# Substitutions in a minibinder against quercetin 2,3-dioxygenase

The target was quercetin 2,3-dioxygenase from Actinomycetes.

Target sequence: MTDTAAIIRAEGEGERLWFYGGGVFTIKASAAETGGSFFMFEDTMAQGKMTPLHLHPDEEEAVYVIEGELLVHVGGENHPLGAGGLCVAPRGVPHALLVTSKIARVLAMLAPGRAEAFYRGASEPATADTDVFGPVDFDRLRLSAERNGGIEILGPPPFDMSQIGSAVATGA

Starting binder: MSEVLKNITKEELRKIIEKAKKQFKKTWGIDADEKTLPLVAFLILFEELPDVDHEEVDILEFAEVYNEVVKD

All structures were modeled, and every effect on binding is a prediction rather than a measurement.

## 1. p.Ile30Leu and p.Phe42Leu

With p.Ile30Leu and p.Phe42Leu, predicted binding fell sharply below that of the parent, the best design so far, which only an improved mutant could replace. The binder's loop residue Ile30 had grazed target Pro156, and Phe42 in helix 3 had rested on target Gly48. Neither leucine kept a lasting contact, and the binder also lost contacts with target Lys102, Ile103 and Gly165. Leucine may have been too short to cover the exposed glycine backbone.

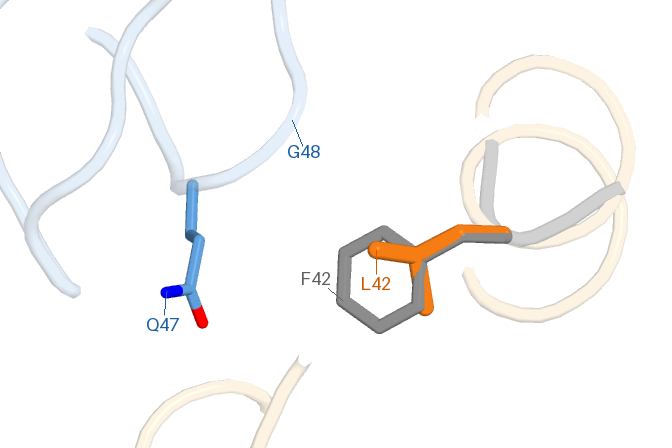
The p.Phe42Leu site near target Gln47 and Gly48, with the old side chain gray, the new one orange and target residues blue. The close-ups each come from a single predicted structure, whose polar contacts are dashed; some don't hold up in repeat predictions, and the text doesn't count them.

## 2. p.Leu43Phe and p.Asp58Glu

Applied to the parent, p.Leu43Phe and p.Asp58Glu disfavored predicted binding. In binder helix 3, Phe43 still met target Gly48 but exchanged Met50 for Lys49 and Val136. The longer Glu58, in a binder loop, added a salt bridge to target Lys102, while binder Glu55 left target Ile103. The lost hydrophobic packing may have outweighed an exposed ion pair.

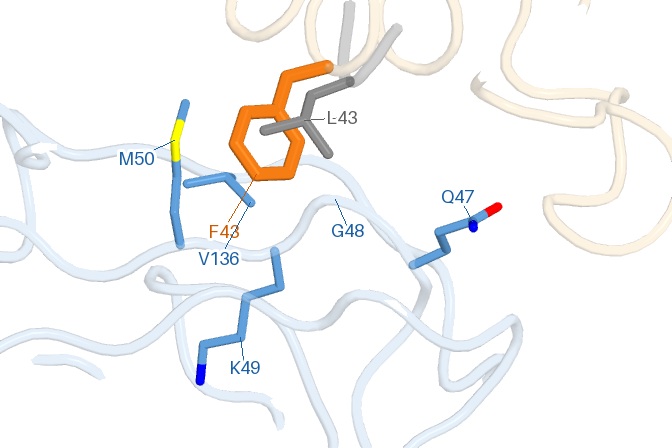
The p.Leu43Phe site with target Gly48, Lys49, Met50 and Val136.

## 3. p.His54Val and p.Glu55Trp

Between the parent and the p.His54Val, p.Glu55Trp mutant, the better predicted binder was the parent. Binder loop residue His54 had lain against target Ala46 and Phe133 and hydrogen-bonded to the Phe133 backbone. Valine, short and nonpolar, kept only the Phe133 packing. Binder Trp55 touched target Lys102 and Ile103 but lacked the backbone hydrogen bond to Lys102 that Glu55 had made. Either change could have loosened the loop.

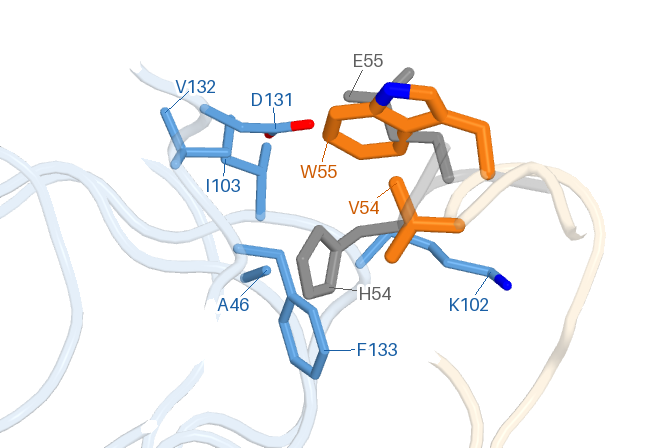
The p.His54Val and p.Glu55Trp sites with target Ala46, Lys102, Ile103 and Phe133.

## 4. p.Glu47Phe and p.His54Ile

Relative to the parent, p.Glu47Phe with p.His54Ile was predicted to strongly disfavor complex formation. In binder helix 3, Phe47 extended the contact with target Pro135 to Gly134. Binder Ile54 retained target Ala46 and Phe133 but had no side-chain hydrogen bond donor, and neighboring loop residues lost packing with target Lys102 and Ile103. A β-branched hydrophobe may have suited this loop poorly.

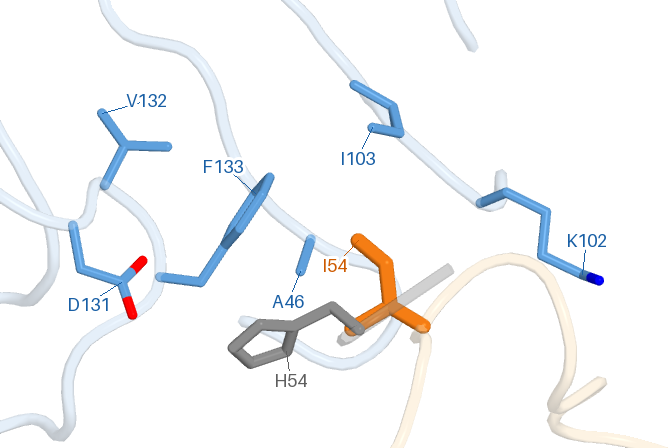
The p.His54Ile site with target Ala46, Lys102, Ile103 and Phe133.

## 5. p.Ile30Tyr and p.Ile59Lys

The p.Ile30Tyr, p.Ile59Lys mutant was predicted to engage the target far less strongly than the parent. Its placement was too uncertain to assign contacts. In the parent, Ile59 of helix 4 had nestled against target Gln47, Met161 and Ile164, with a backbone hydrogen bond to Gln47. A charge in that largely nonpolar site was plausibly costly, though the bulkier binder Tyr30 could also have contributed.

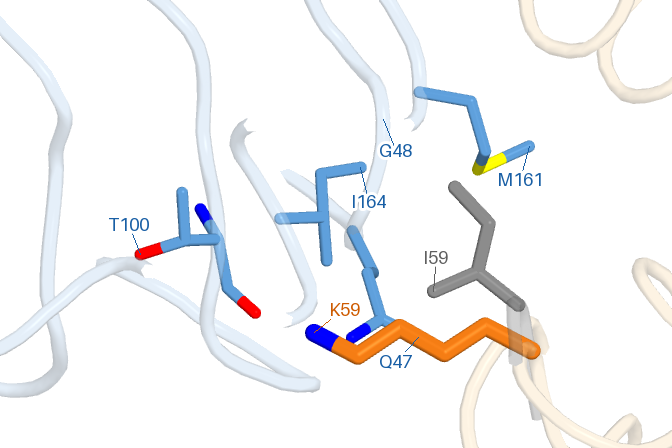
The p.Ile59Lys mutant laid onto the parent's pose, beside target Gln47, Met161 and Ile164.

## 6. p.Val57Thr and p.Ile59Val

For p.Val57Thr with p.Ile59Val, the predicted direction of binding was downward. Binder loop residue 57 remained at the fringe of target Gln47 and Lys102. Binder Val59 kept the partners and backbone hydrogen bond of isoleucine, although Glu55 lost target Ile103. One carbon shorter, valine may have filled the space beside target Met161 and Ile164 less completely.

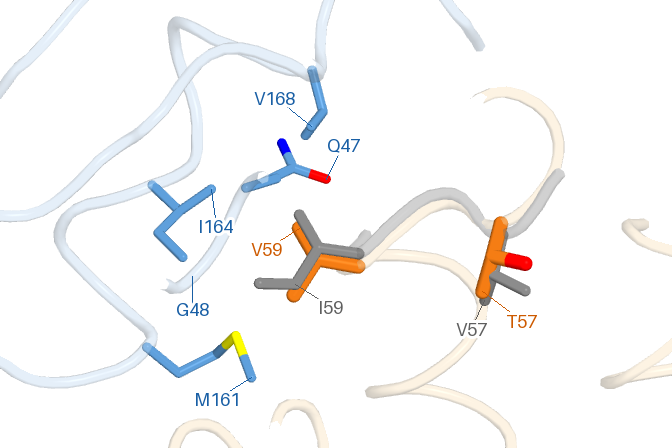
The p.Ile59Val and p.Val57Thr sites with target Gln47, Met161 and Ile164.

## 7. p.Gln23Leu and p.Lys35Phe

Introduced into the parent, p.Gln23Leu and p.Lys35Phe strongly disfavored modeled binding. Position 23 in binder helix 2 made no persistent target contact in either form. In the following loop, Phe35 touched target Asp160 and hydrogen-bonded to Met161, backbone to backbone, just as lysine had. These contacts did not explain the drop, though removing a positive charge beside an aspartate might have.

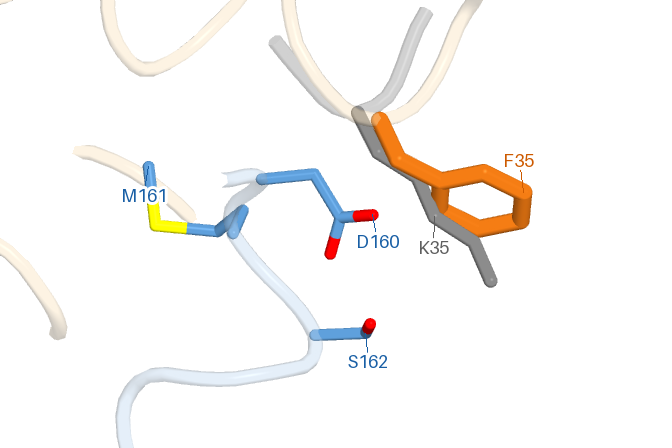
The p.Lys35Phe site with target Asp160, Met161 and Ser162.

## 8. p.Thr27Ser and p.Asn67Asp

Of the parent and the p.Thr27Ser, p.Asn67Asp mutant, neither was clearly the better predicted binder, so the parent stayed. In binder helix 2, Ser27 gave up threonine's contact with target Phe138 but preserved the backbone hydrogen bond to target Arg142. Position 67 in helix 4 remained off the interface. The threonine methyl group appeared dispensable.

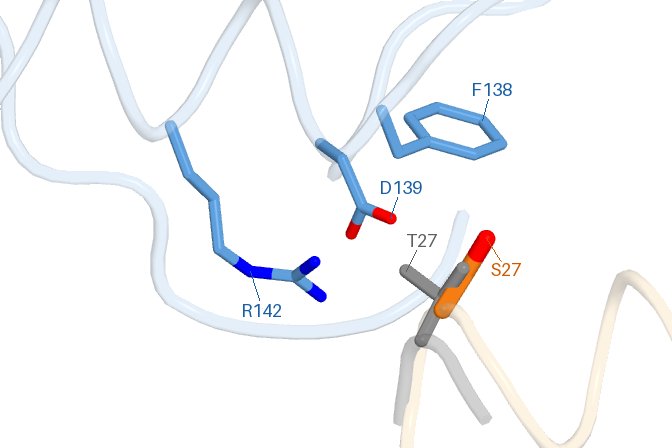
The p.Thr27Ser site with target Phe138 and Arg142.

## 9. p.Phe42Met and p.Glu55Asp

Compared with the parent, p.Phe42Met with p.Glu55Asp seemed to make the modeled complex much less favorable. Binder Met42 met target Gln47 instead of Gly48. Binder Asp55 kept the backbone hydrogen bond to target Lys102 but leaned on that residue instead of Ile103. Binder Asp58 and Leu60 also lost target Lys102 and Gly165, respectively. Losing the flat ring and shortening residue 55 may both have weakened packing.

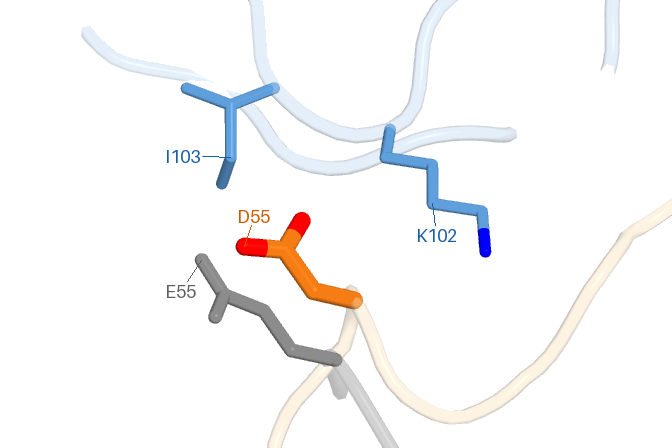
The p.Glu55Asp site with target Lys102 and Ile103.

## 10. p.Phe24Tyr and p.His54Arg

The p.Phe24Tyr, p.His54Arg mutant was predicted to engage the target more strongly than the parent, and it became the new parent. In binder helix 2, Tyr24 retained the ring contact with target Pro156. Binder Arg54 reproduced histidine's packing against target Ala46 and Phe133 and its hydrogen bond to the Phe133 backbone, while Leu60 lost target Gly165. No new contact explained the gain. Arginine might have complemented nearby target Asp131, but no salt bridge was seen.

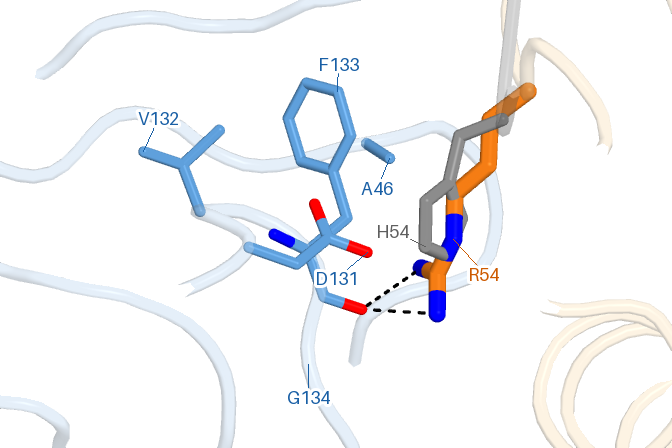
The p.His54Arg site with target Ala46, Asp131 and Phe133.

## 11. p.Thr27Trp and p.Phe42Gln

With p.Thr27Trp and p.Phe42Gln, predicted binding moved downward. Binder Trp27 added target Val136 while keeping Phe138 and the backbone hydrogen bond to Arg142. Binder Gln42 only skimmed target Gln47 and Gly48, as Phe42 did in this parent, but neighboring Leu43 lost Gly48. The phenylalanine may have supported local packing in helix 3, although the cost of tryptophan could not be separated out.

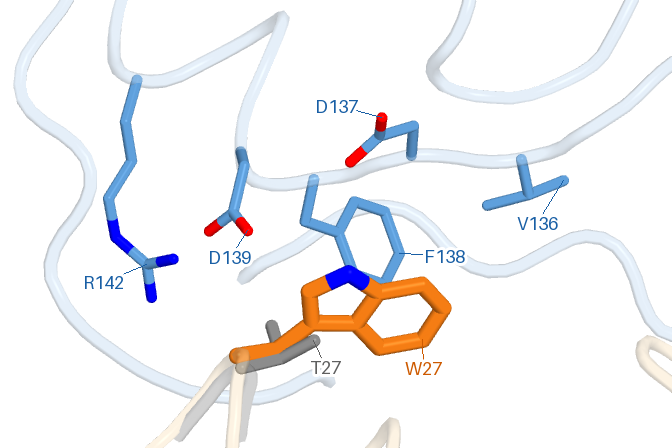
The p.Thr27Trp site with target Val136, Phe138 and Arg142.

## 12. p.Lys35Ile and p.Leu60Ser

Applied to the parent, p.Lys35Ile and p.Leu60Ser heavily disfavored predicted binding. Binder Ile35 preserved the contacts with target Asp160 and Met161, but again the positive charge was gone. In binder helix 4, the small, polar Ser60 hardly reached target Ile164, which leucine had rested against. Elsewhere, binder Phe46 gained target Ala46 and Phe133, but binder Asp51 approached target Asp131, a potentially repulsive pairing.

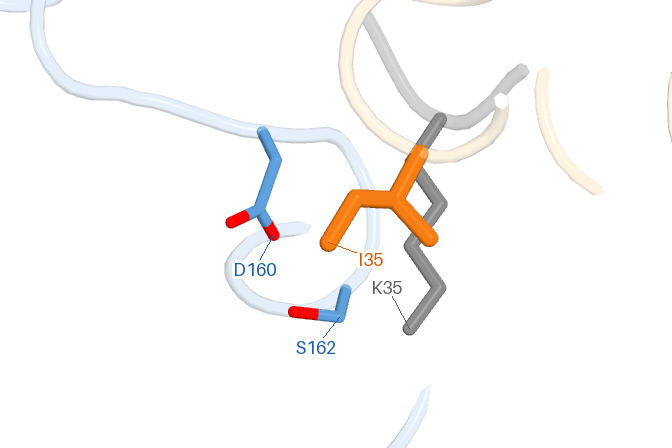
The p.Lys35Ile site with target Asp160 and Ser162.

## 13. p.Trp28Phe and p.Ile30Phe

Of the parent and the p.Trp28Phe, p.Ile30Phe mutant, the parent was by far the better predicted binder. Trp28 in binder helix 2 had spanned target Pro52, Phe138, Ile153, Gly155, Pro156 and Pro157. The smaller phenylalanine no longer reached Pro52 or Ile153, suggesting an underfilled pocket. Closer contact between binder Phe30 and target Pro156 did not rescue the mutant.

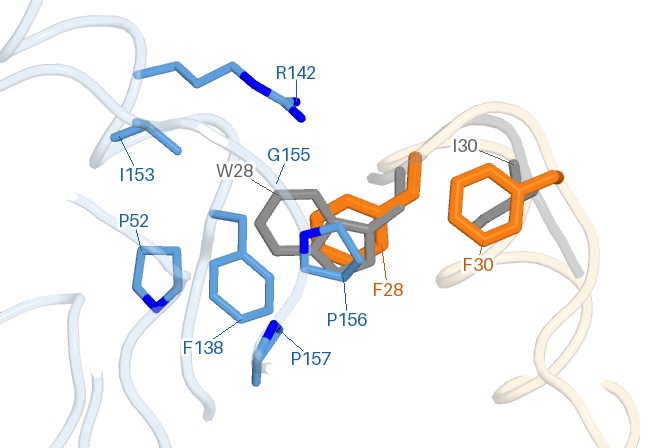
The p.Trp28Phe and p.Ile30Phe sites with target Pro52, Phe138, Ile153 and Pro156.

## 14. p.Glu47Trp and p.Ile59Tyr

Relative to the parent, p.Glu47Trp with p.Ile59Tyr was predicted to greatly hinder complex formation. Binder Trp47 spread across target Phe133 through Val136, and Tyr59 kept isoleucine's partners. However, binder Arg54 lost its hydrogen bond to target Phe133, and Leu39 lost target Leu98 and Phe159 while gaining Ile164. The large rings may have added contact at the expense of the surrounding fit.

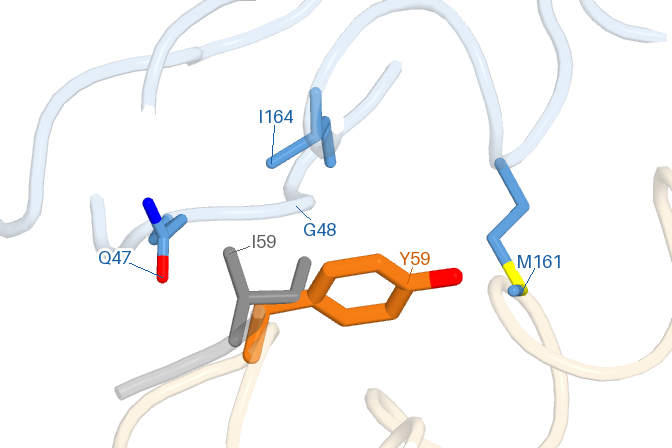
The p.Ile59Tyr site with target Gln47, Met161 and Ile164.

## 15. p.Arg54His and p.Glu55Gln

The p.Arg54His, p.Glu55Gln mutant was predicted to engage the target about as strongly as the parent, which was retained. Binder His54 touched target Ala46 and Phe133, this time without the hydrogen bond, while Gln55 kept glutamate's contacts with target Lys102 and Ile103. Neither arginine nor its hydrogen bond therefore seemed essential, although neutralizing residue 55 could have masked a loss.

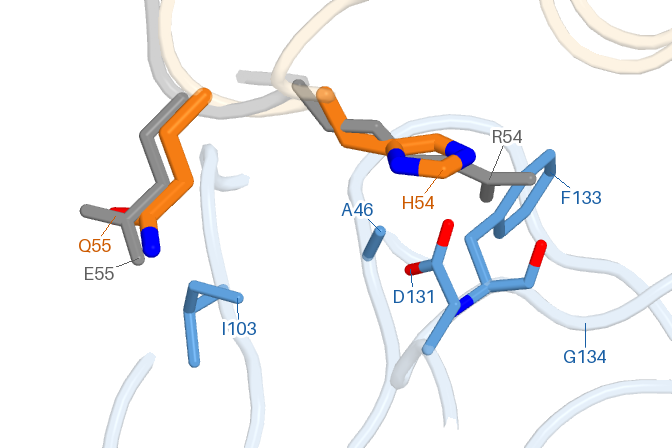
The p.Arg54His and p.Glu55Gln sites with target Ala46, Ile103 and Phe133.

## 16. p.Pro38Trp and p.Glu47Asp

For p.Pro38Trp with p.Glu47Asp, the predicted direction of binding was steeply downward. In binder helix 3, Trp38 kept proline's contact with target Met161, reached Ile164 and hydrogen-bonded to the Phe159 backbone. The shorter Asp47 lost target Pro135. The binder shifted, gaining contacts around helix 4 but losing packing with target Asp160, Lys102 and Ile103. Tryptophan may have been too bulky for the original arrangement.

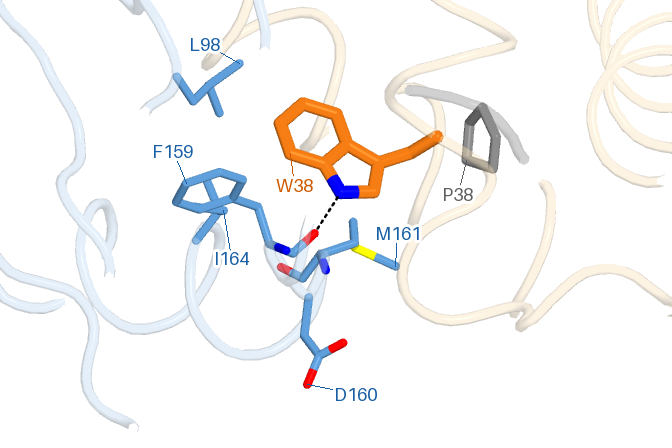
The p.Pro38Trp site with target Phe159, Met161 and Ile164.

## 17. p.Glu55Leu and p.Ile59Leu

Applied to the parent, p.Glu55Leu and p.Ile59Leu favored predicted binding, and both were kept. Binder Leu55 maintained the backbone hydrogen bond to target Lys102 and touched Phe133 as well as Ile103, plausibly a better match for those hydrophobic residues than a carboxylate. Binder Leu59 retained isoleucine's contacts with different branching, while Ala63 lost target Met161. Either leucine could have supplied the gain.

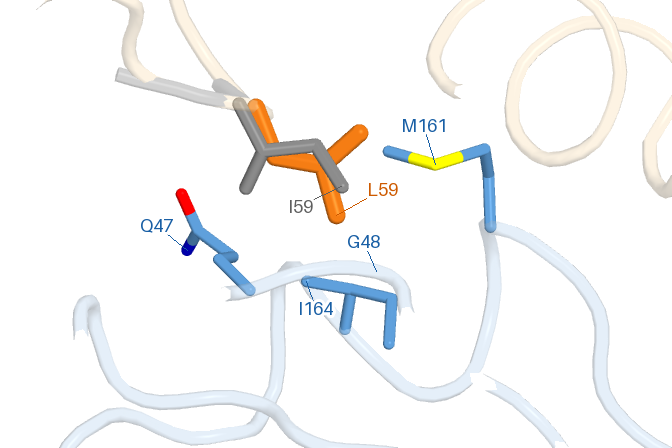
The p.Ile59Leu site with target Gln47, Met161 and Ile164.

## The final design and what the predictions favored

The best design carried p.Phe24Tyr, p.His54Arg, p.Glu55Leu and p.Ile59Leu. It was predicted to bind far better than the starting binder, with a confidently modeled interface.

Final binder: MSEVLKNITKEELRKIIEKAKKQYKKTWGIDADEKTLPLVAFLILFEELPDVDRLEVDLLEFAEVYNEVVKD

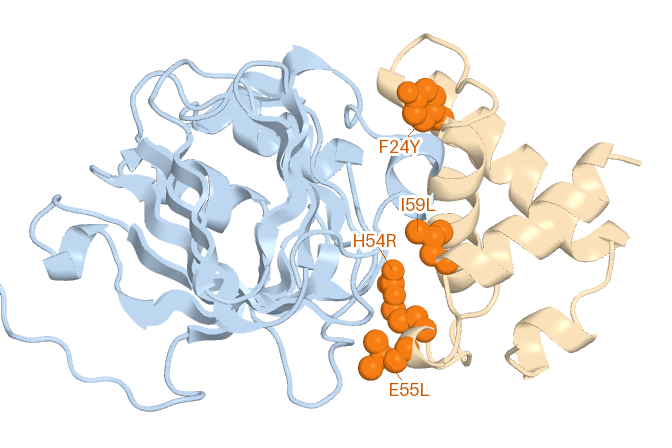
The final complex, with the target pale blue, the binder pale orange and side chains that differ from the start as orange spheres.

Because substitutions came in pairs, preferences at individual positions remained inferences. In binder helix 2, the predictions favored Trp28 filling the pocket between target Pro52, Phe138 and Ile153, with Tyr24 against target Pro156. A small residue sufficed at binder position 27, whose backbone bonded to target Arg142.

Around target Asp160, Met161 and Ile164, they favored a positive Lys35, a compact Pro38 and leucines at binder positions 59 and 60, alongside the untested Leu39. Binder Phe42 and Leu43 were best retained over target Gly48. Near target Phe133 and Ile103, they favored arginine or histidine at binder position 54 and leucine at 55, whose backbone bonded to target Lys102.

The predictions argued against β-branched hydrophobes at binder position 54, against smaller, charged or aromatic residues at 59, and against hydrophobes at 35. Mutants replacing binder Ile30, Phe42 or Glu47 all fared worse. Larger aromatic rings often added contacts, yet predicted binding improved only with side chains that preserved the existing packing and hydrogen bonds at their own sites.